A phenylalanine on a surface loop is the landmark of this site on a DUF5615 domain-containing protein from Candidatus Gottesmanbacteria. Beside it lie isoleucines and a helix that presents a leucine among charged side chains. The binder is an 81-residue minibinder.

Target sequence: MKFLADESVEFRFITELRELNYDLISITKDFSGITDKEVLDLAFRQNRILITNDKDFGELVFRLKLPHKGIMLFRLSDDTYLSKLLKFKQVMKRFKTKLSNSFIVITDKKIRIRKFEHVN

Starting binder: DLYTPAEVSIGLLLMEYSIAKARRDGDLARVRVLARIRRRTQRALERGDLRRATALLRLFLRRKREYRRASARGEPGRRAQ

In silico complex, binder last:
Amino acid sequence: MKFLADESVEFRFITELRELNYDLISITKDFSGITDKEVLDLAFRQNRILITNDKDFGELVFRLKLPHKGIMLFRLSDDTYLSKLLKFKQVMKRFKTKLSNSFIVITDKKIRIRKFEHVN
Amino acid sequence: DLYTPAEVSIGLLLMEYSIAKARRDGDLARVRVLARIRRRTQRALERGDLRRATALLRLFLRRKREYRRASARGEPGRRAQ
């Protein structure tokens, strides 16, 4: 299972996932200045689940219906990398088989999953 | 340090996006320069020459930064080719 994190995701979170041996590519400062549509297209064409803090990706997939391979949107009141890491581990433990082609919203209270049709 | 093959592949897609933008902006000189860099980067990656692919990707990223600065200042003569 492969991931792509956009620029909104904290560096410490990226480092922790890499230490756990997840296949993760991060959009760095060197790759900054690309649009949310381009980030989503990158993740799709690379067969990667997008990890983001940016709620605007919801518009891209629900209203504009742009293709994706899965999206994890973190919407936590505590923005620390530790809170995000704990929630990520919960998702991987409980919902790993449901991540592909799904839009996952992770909040303090709940984890919401909306599955999309496999289109390619 | 060298970019991995996966990072070079992302770089090639970033070049594709920049070429599309240059085309929309009517900047044909930039289109030609970026297309050349992309072709050489792709060829280097196909041959496993990560040293050359990394150098080309860094060249692209430097030109992208210079282009962005020149556009923000409105100084078209200062853009990298």

Nothing here is measured in a laboratory: every structure and every effect is computed.

The binder's first helix makes most of the initial contacts. Its Ile10, Leu13 and Leu14 cover the target's Leu42, with Ile10 and Leu14 also reaching the loop phenylalanine, Phe31. Binder Glu16 forms a salt bridge with target Arg45, and binder Tyr17 hydrogen-bonds to target Asp41. From the third helix, Leu61 and Lys64 meet the Phe31 loop. Each candidate carries mutations in the binder and is compared with the baseline, the best design up to that point.

## Candidate 1: position 17

Tyr17 to Leu gives a predicted loss. Tyrosine lies against the target's Glu38, Asp41 and Leu42 and hydrogen-bonds to Asp41, whereas leucine touches only Asp41 and Arg45. Binder Leu14 and Lys64 pick up Glu38, but Leu14 leaves Phe31, and both the Glu16 salt bridge and a hydrogen bond from binder Tyr3 to target Asp30 disappear. This partly acidic surface seems to suit a ring with a polar tip.

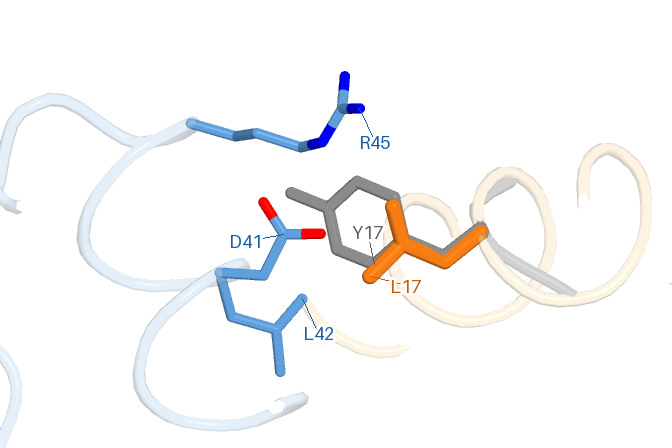
Tyr17 to Leu beside target Asp41, Leu42 and Arg45, with the old binder laid onto the new pose, the old side chain gray, the new one orange and target residues blue. Each close-up shows one of several predicted models, with close polar atoms joined by dashes; the discussion ignores those that don't recur across predictions.

## Candidate 2: positions 9, 14, 16 and 17

Ser9 to Ala, Leu14 to Ile, Glu16 to Ala and Tyr17 to Val are together strongly disfavored by the calculation, which finds no reliable placement for the binder. Alanine and valine cannot reproduce the polar links to the target's Arg45 and Asp41. That is a plausible cause, though no individual mutation can be blamed.

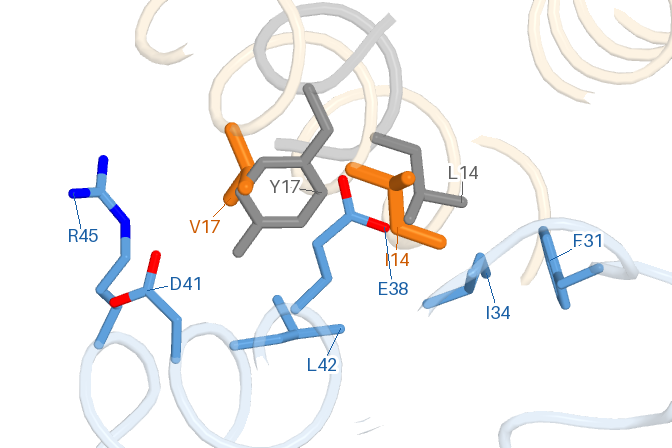
Tyr17 to Val and Leu14 to Ile, with target Phe31, Ile34, Asp41 and Leu42.

## Candidate 3: position 16

With Glu16 to Phe, the modelled interface deteriorates sharply, and the binder's position becomes uncertain. Glutamate offers a negative charge to the target's Arg45. An aromatic ring can in principle stack on arginine, but here it appears to be a poor substitute for the salt bridge.

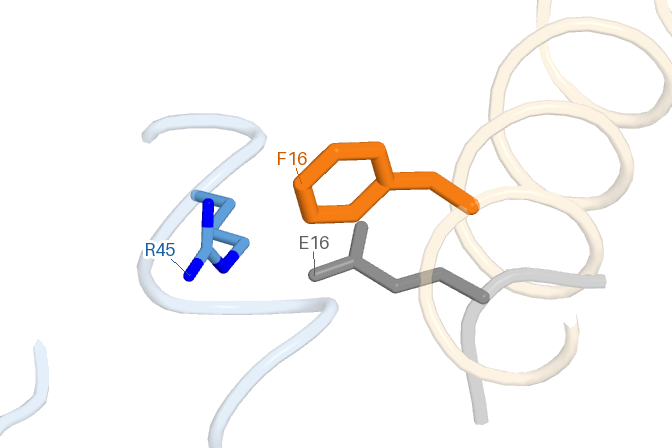
Glu16 to Phe, shown with target Arg45.

## Candidate 4: positions 6, 13, 61 and 64

The combination of Ala6 to Ile, Leu13 to Glu, Leu61 to Glu and Lys64 to Met comes out far behind in the prediction. No dependable complex emerges. In the baseline, Leu13 rests on the target's Leu42 and Arg45, and Leu61 on Asp30 and Phe31. Glutamates would bring charge against nonpolar side chains, while methionine cannot replace the lysine's hydrogen bond to the backbone of target Ser32. Any of these could contribute.

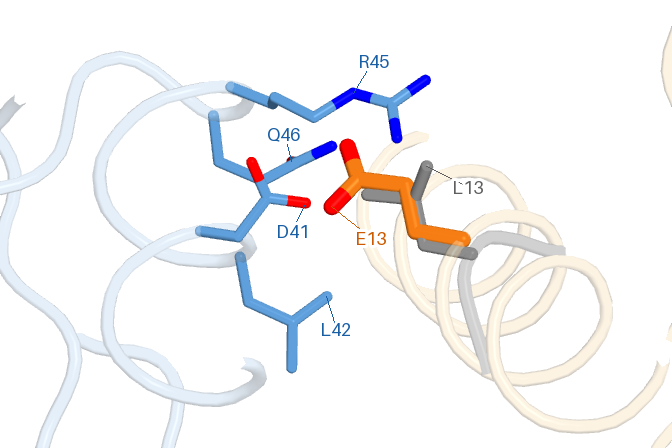
Leu13 to Glu, laid onto the baseline pose, near target Asp41, Leu42, Arg45 and Gln46.

## Candidate 5: positions 13, 16, 61 and 68

A large predicted loss follows Leu13 to Phe, Glu16 to Lys, Leu61 to Asp and Arg68 to Lys. The binder has no well-defined pose, so the explanation rests on the old contacts. Lys16 would face the target's Arg45 with a like charge, as Asp61 would face Asp30. These possible repulsions cannot be separated from the effects of the other mutations.

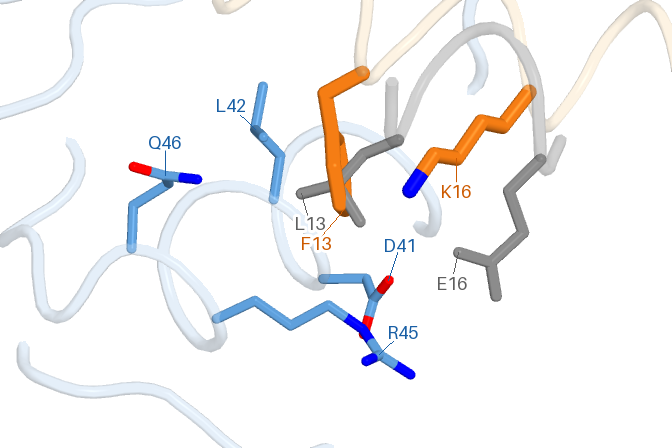
Leu13 to Phe and Glu16 to Lys, with target Asp41, Leu42, Arg45 and Gln46.

## Candidate 6: position 16

Glu16 to Trp is computed to be highly unfavorable, leaving the binding mode unresolved. Like phenylalanine, tryptophan removes the charge that pairs with the target's Arg45 and adds bulk. The two results suggest that a broad ring cannot make up for the carboxylate.

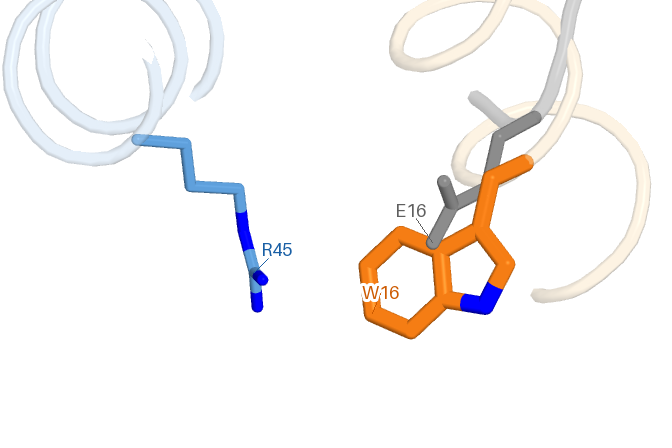
Glu16 to Trp beside target Arg45.

## Candidate 7: position 64

Lys64 to Arg yields a predicted gain. Lysine hydrogen-bonds to the backbone of the target's Ser32; arginine keeps that bond and also reaches the backbone of Gly33. Its flat guanidinium group spreads hydrogen-bond donors over a wider span, which probably suits the exposed carbonyls of a loop. This is the first mutation carried into the baseline.

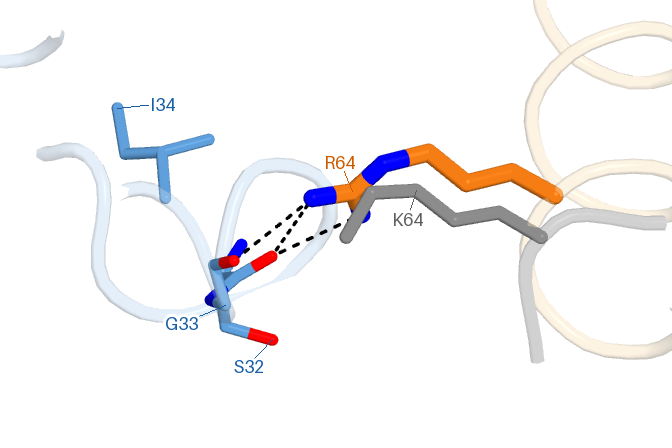
Lys64 to Arg, with target Ser32, Gly33 and Ile34.

## Candidate 8: position 7

Glu7 to Val falls far behind in the prediction, with no trustworthy pose. The glutamate only grazes the target's Ile25 and Phe31, so its contacts do not explain an effect this large. Valine's modest helix propensity might play a part.

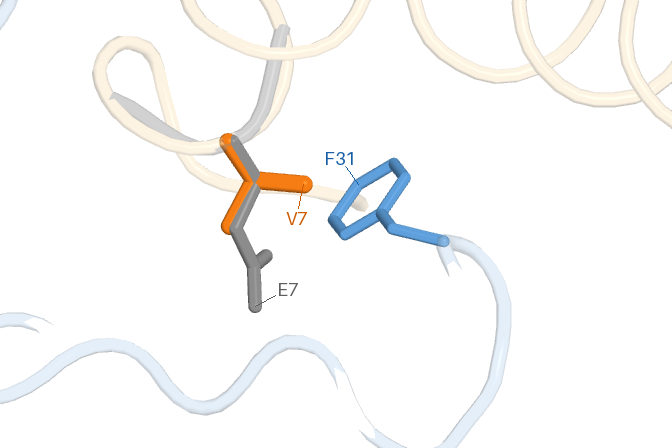
Glu7 to Val, laid onto the baseline pose, near target Phe31.

## Candidate 9: position 17

The calculation strongly disfavors Tyr17 to Arg. Arginine forms a salt bridge with the target's Asp41 and still touches Glu38, but gives up tyrosine's contact with Leu42. Binder Arg64 gains a salt bridge to Glu38 while losing its bond to Ser32, and binder Leu14 parts from Ile34. New charge pairs evidently do not guarantee a better model. Both leucine and arginine at position 17 lose Leu42, suggesting that the ring's packing matters alongside its hydroxyl.

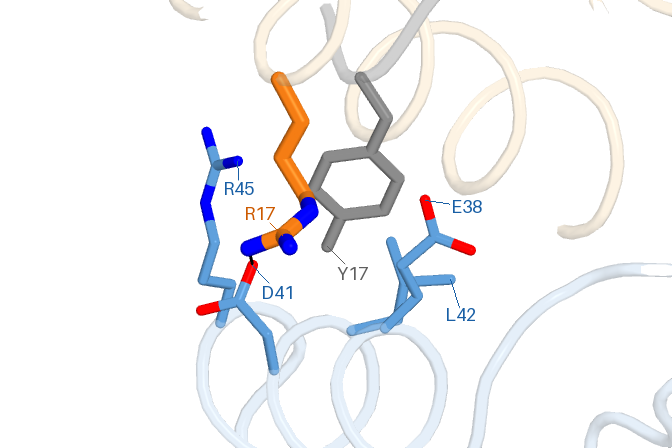
Tyr17 to Arg among target Glu38, Asp41, Leu42 and Arg45.

## Candidate 10: positions 6, 9, 13 and 17

Ala6 to Lys, Ser9 to His, Leu13 to Lys and Tyr17 to Ile bring a heavy predicted loss. The binder cannot be placed with confidence. Lys13 would put a positive charge where leucine covers the target's Leu42, Arg45 and Gln46, and Ile17 has no hydroxyl for Asp41. Both are likely liabilities, although neither is tested alone.

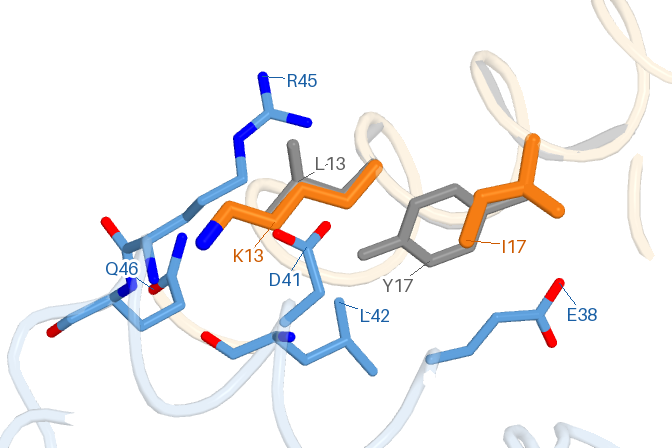
Tyr17 to Ile and Leu13 to Lys, laid onto the baseline pose, with target Asp41, Leu42 and Arg45.

## Candidate 11: position 13

The modelled interface improves with Leu13 to Ile. Isoleucine keeps the contacts with the target's Leu42 and Arg45 and drops the one with Gln46, while binder Tyr17 gains a hydrogen bond to the backbone of Glu38. The side chains are the same size but branch differently, so the benefit may come from a small adjustment in how the helices sit together. Ile13 joins Arg64 in the baseline.

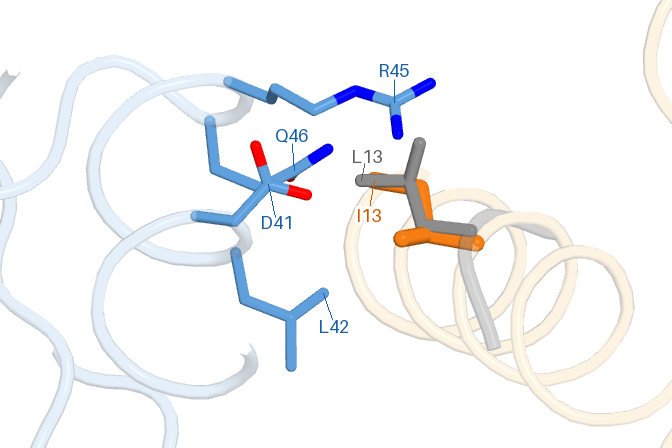
Leu13 to Ile, with target Asp41, Leu42, Arg45 and Gln46.

## Candidate 12: position 14

Leu14 to Phe is computed to be unfavorable. In the current baseline, leucine spans the target's Phe31 and Leu42. The ring keeps Phe31 and reaches Ile34 but loses Leu42. Bridging the target's loop and helix may be worth more than added bulk against the loop, and Leu14 stays.

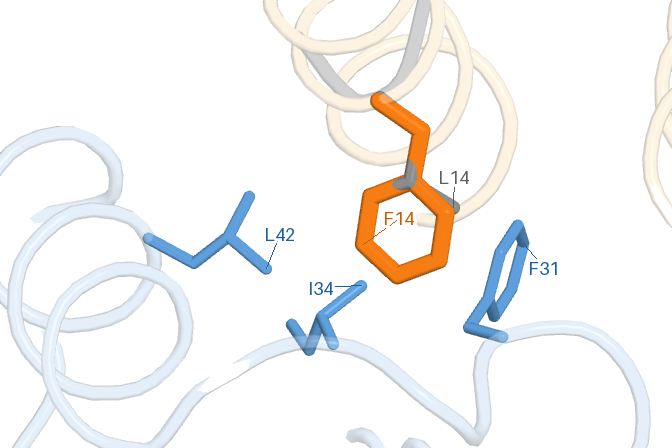
Leu14 to Phe amid target Phe31, Ile34 and Leu42.

## Candidate 13: positions 6, 14, 61 and 75

Ala6 to Ser, Leu14 to Val, Leu61 to Ile and Glu75 to Asp together come out far ahead in the prediction. The mutated residues keep their partners: Val14 spans the target's Phe31 and Leu42, and Ile61 rests on Asp30 and Phe31. Ser6 remains peripheral, and Asp75 has no lasting contact with the target.

The difference appears elsewhere, as binder Tyr3, Glu7 and Ile10 all gain contact with target Ile27, and Ile10 leaves Phe31. Compact, branched side chains may let the binder settle into a closer fit, but the credit belongs to the set. All four mutations enter the baseline.

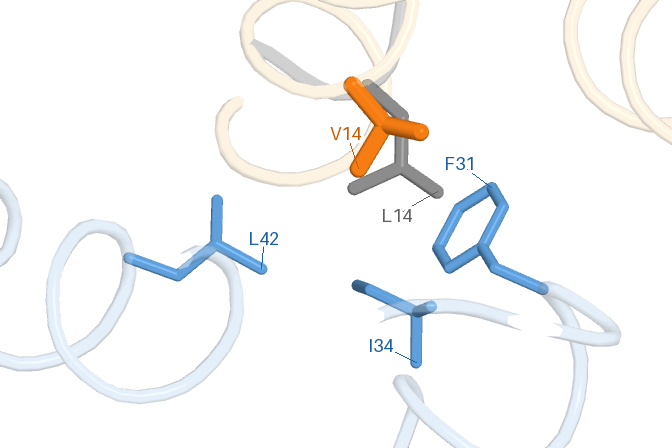
Leu14 to Val, with target Phe31, Ile34 and Leu42.

## Candidate 14: position 7

Glu7 to Met is disfavored by the calculation. Glutamate now lies against the target's Ile25 and Ile27, whereas methionine contacts Phe31. Binder Tyr3 and Ile10 also lose Ile27, and binder Arg68 no longer rests on Ser32. As with valine, a more hydrophobic residue does not help; here it seems to disturb the arrangement around Ile27.

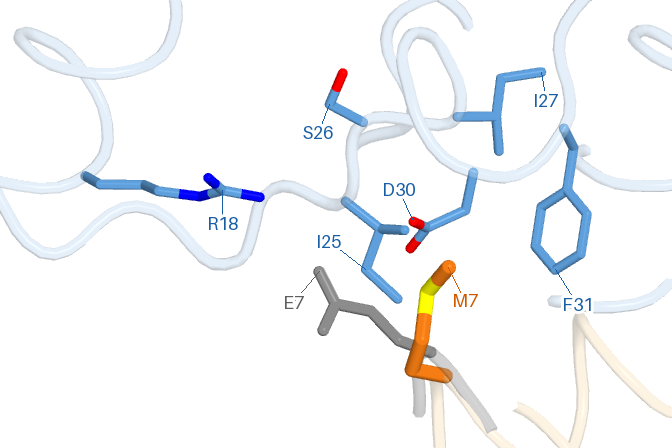
Glu7 to Met near target Ile25, Ile27, Asp30 and Phe31.

## Candidate 15: positions 3, 7, 65 and 81

The modelled interface deteriorates with Tyr3 to His, Glu7 to Arg, Arg65 to Lys and Gln81 to Glu. His3 touches the target's Asp23, giving up tyrosine's contact with Ile27 and hydrogen bond to Asp30. Arg7 sits close to the like charge of target Arg18. Binder Ile10 loses Ile27, and binder Arg68 loses Ser32. Since positions 65 and 81 have little or no contact, the first two mutations are the likelier causes, though neither is isolated.

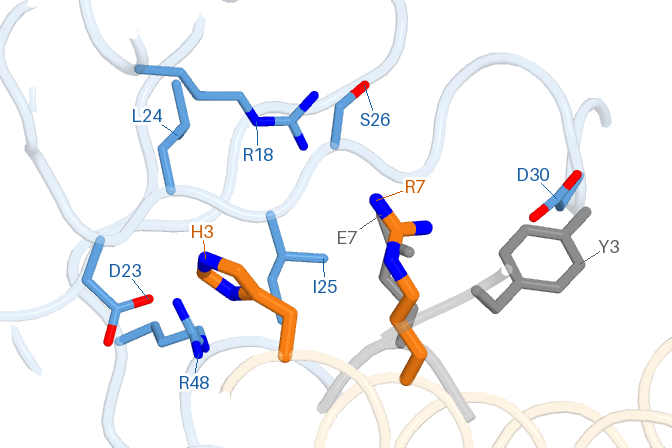
Glu7 to Arg and Tyr3 to His, with target Arg18, Asp23, Ile25 and Asp30.

## Candidate 16: positions 7, 11, 13 and 16

Glu7 to Leu, Gly11 to Ile, Ile13 to Leu and Glu16 to Lys produce a large predicted loss, and no convincing pose remains. Leu13 was accommodated in earlier baselines, so suspicion falls on the others. Lys16 reverses the charge facing the target's Arg45, Leu7 replaces the glutamate beside Ile25 and Ile27, and Ile11 adds bulk near Phe31. Their shares are unknown.

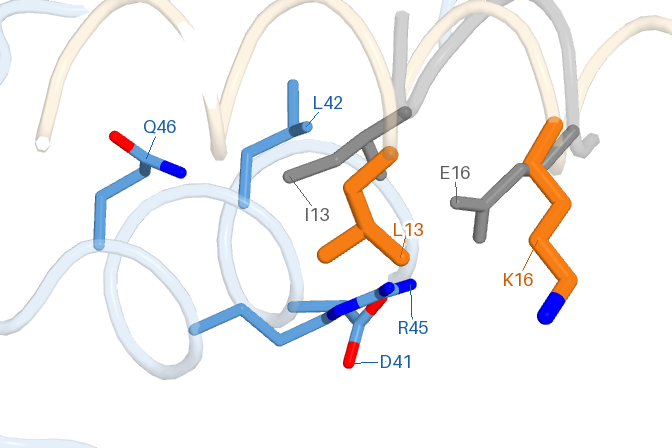
Ile13 to Leu and Glu16 to Lys, laid onto the baseline pose, with target Leu42, Arg45 and Gln46.

## What the target asks of a binder

The best design is candidate 13, which has a confidently modelled interface and comes out far ahead of the start in the prediction. It carries Ala6 to Ser, Leu13 to Ile, Leu14 to Val, Leu61 to Ile, Lys64 to Arg and Glu75 to Asp.

Final binder: DLYTPSEVSIGLIVMEYSIAKARRDGDLARVRVLARIRRRTQRALERGDLRRATALLRLFIRRRREYRRASARGDPGRRAQ

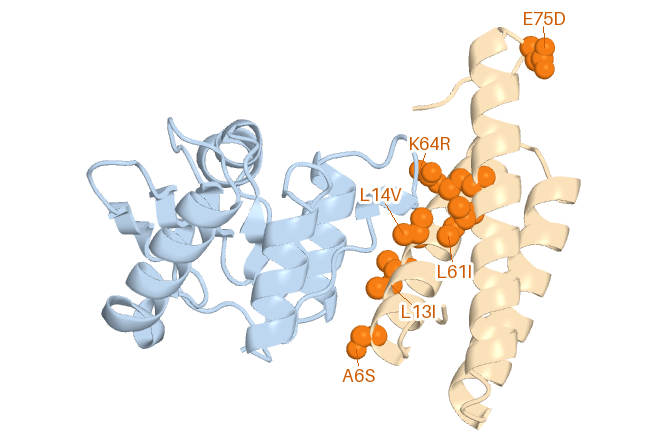
The whole final complex, with the target pale blue, the binder pale orange and the side chains that differ from the start as orange spheres.

The predictions favor an aliphatic core, with binder Ile10, Ile13 and Val14 covering the target's Leu42. Target Phe31 is surrounded by binder Val14, Leu57, Phe60, Ile61 and Arg64, while binder Tyr3, Glu7 and Ile10 meet Ile27.

Around that core, they favor specific polar partners: glutamate at binder position 16 for target Arg45, tyrosine at 17 to lie on Leu42 and bond to Asp41, and arginine at 64 for the loop backbone at Ser32. Binder Arg68 also bonds to that backbone, and Tyr3 to Asp30.

The calculation disfavors aromatic rings at binder positions 14 and 16, leucine or arginine in place of Tyr17, and valine or methionine in place of Glu7. Charged residues at 13 or 61 and positive ones at 7 or 16 also look worth avoiding, though that evidence comes only from combined mutations. The predicted gains all come from conservative substitutions that keep a position's general character and adjust its shape or reach.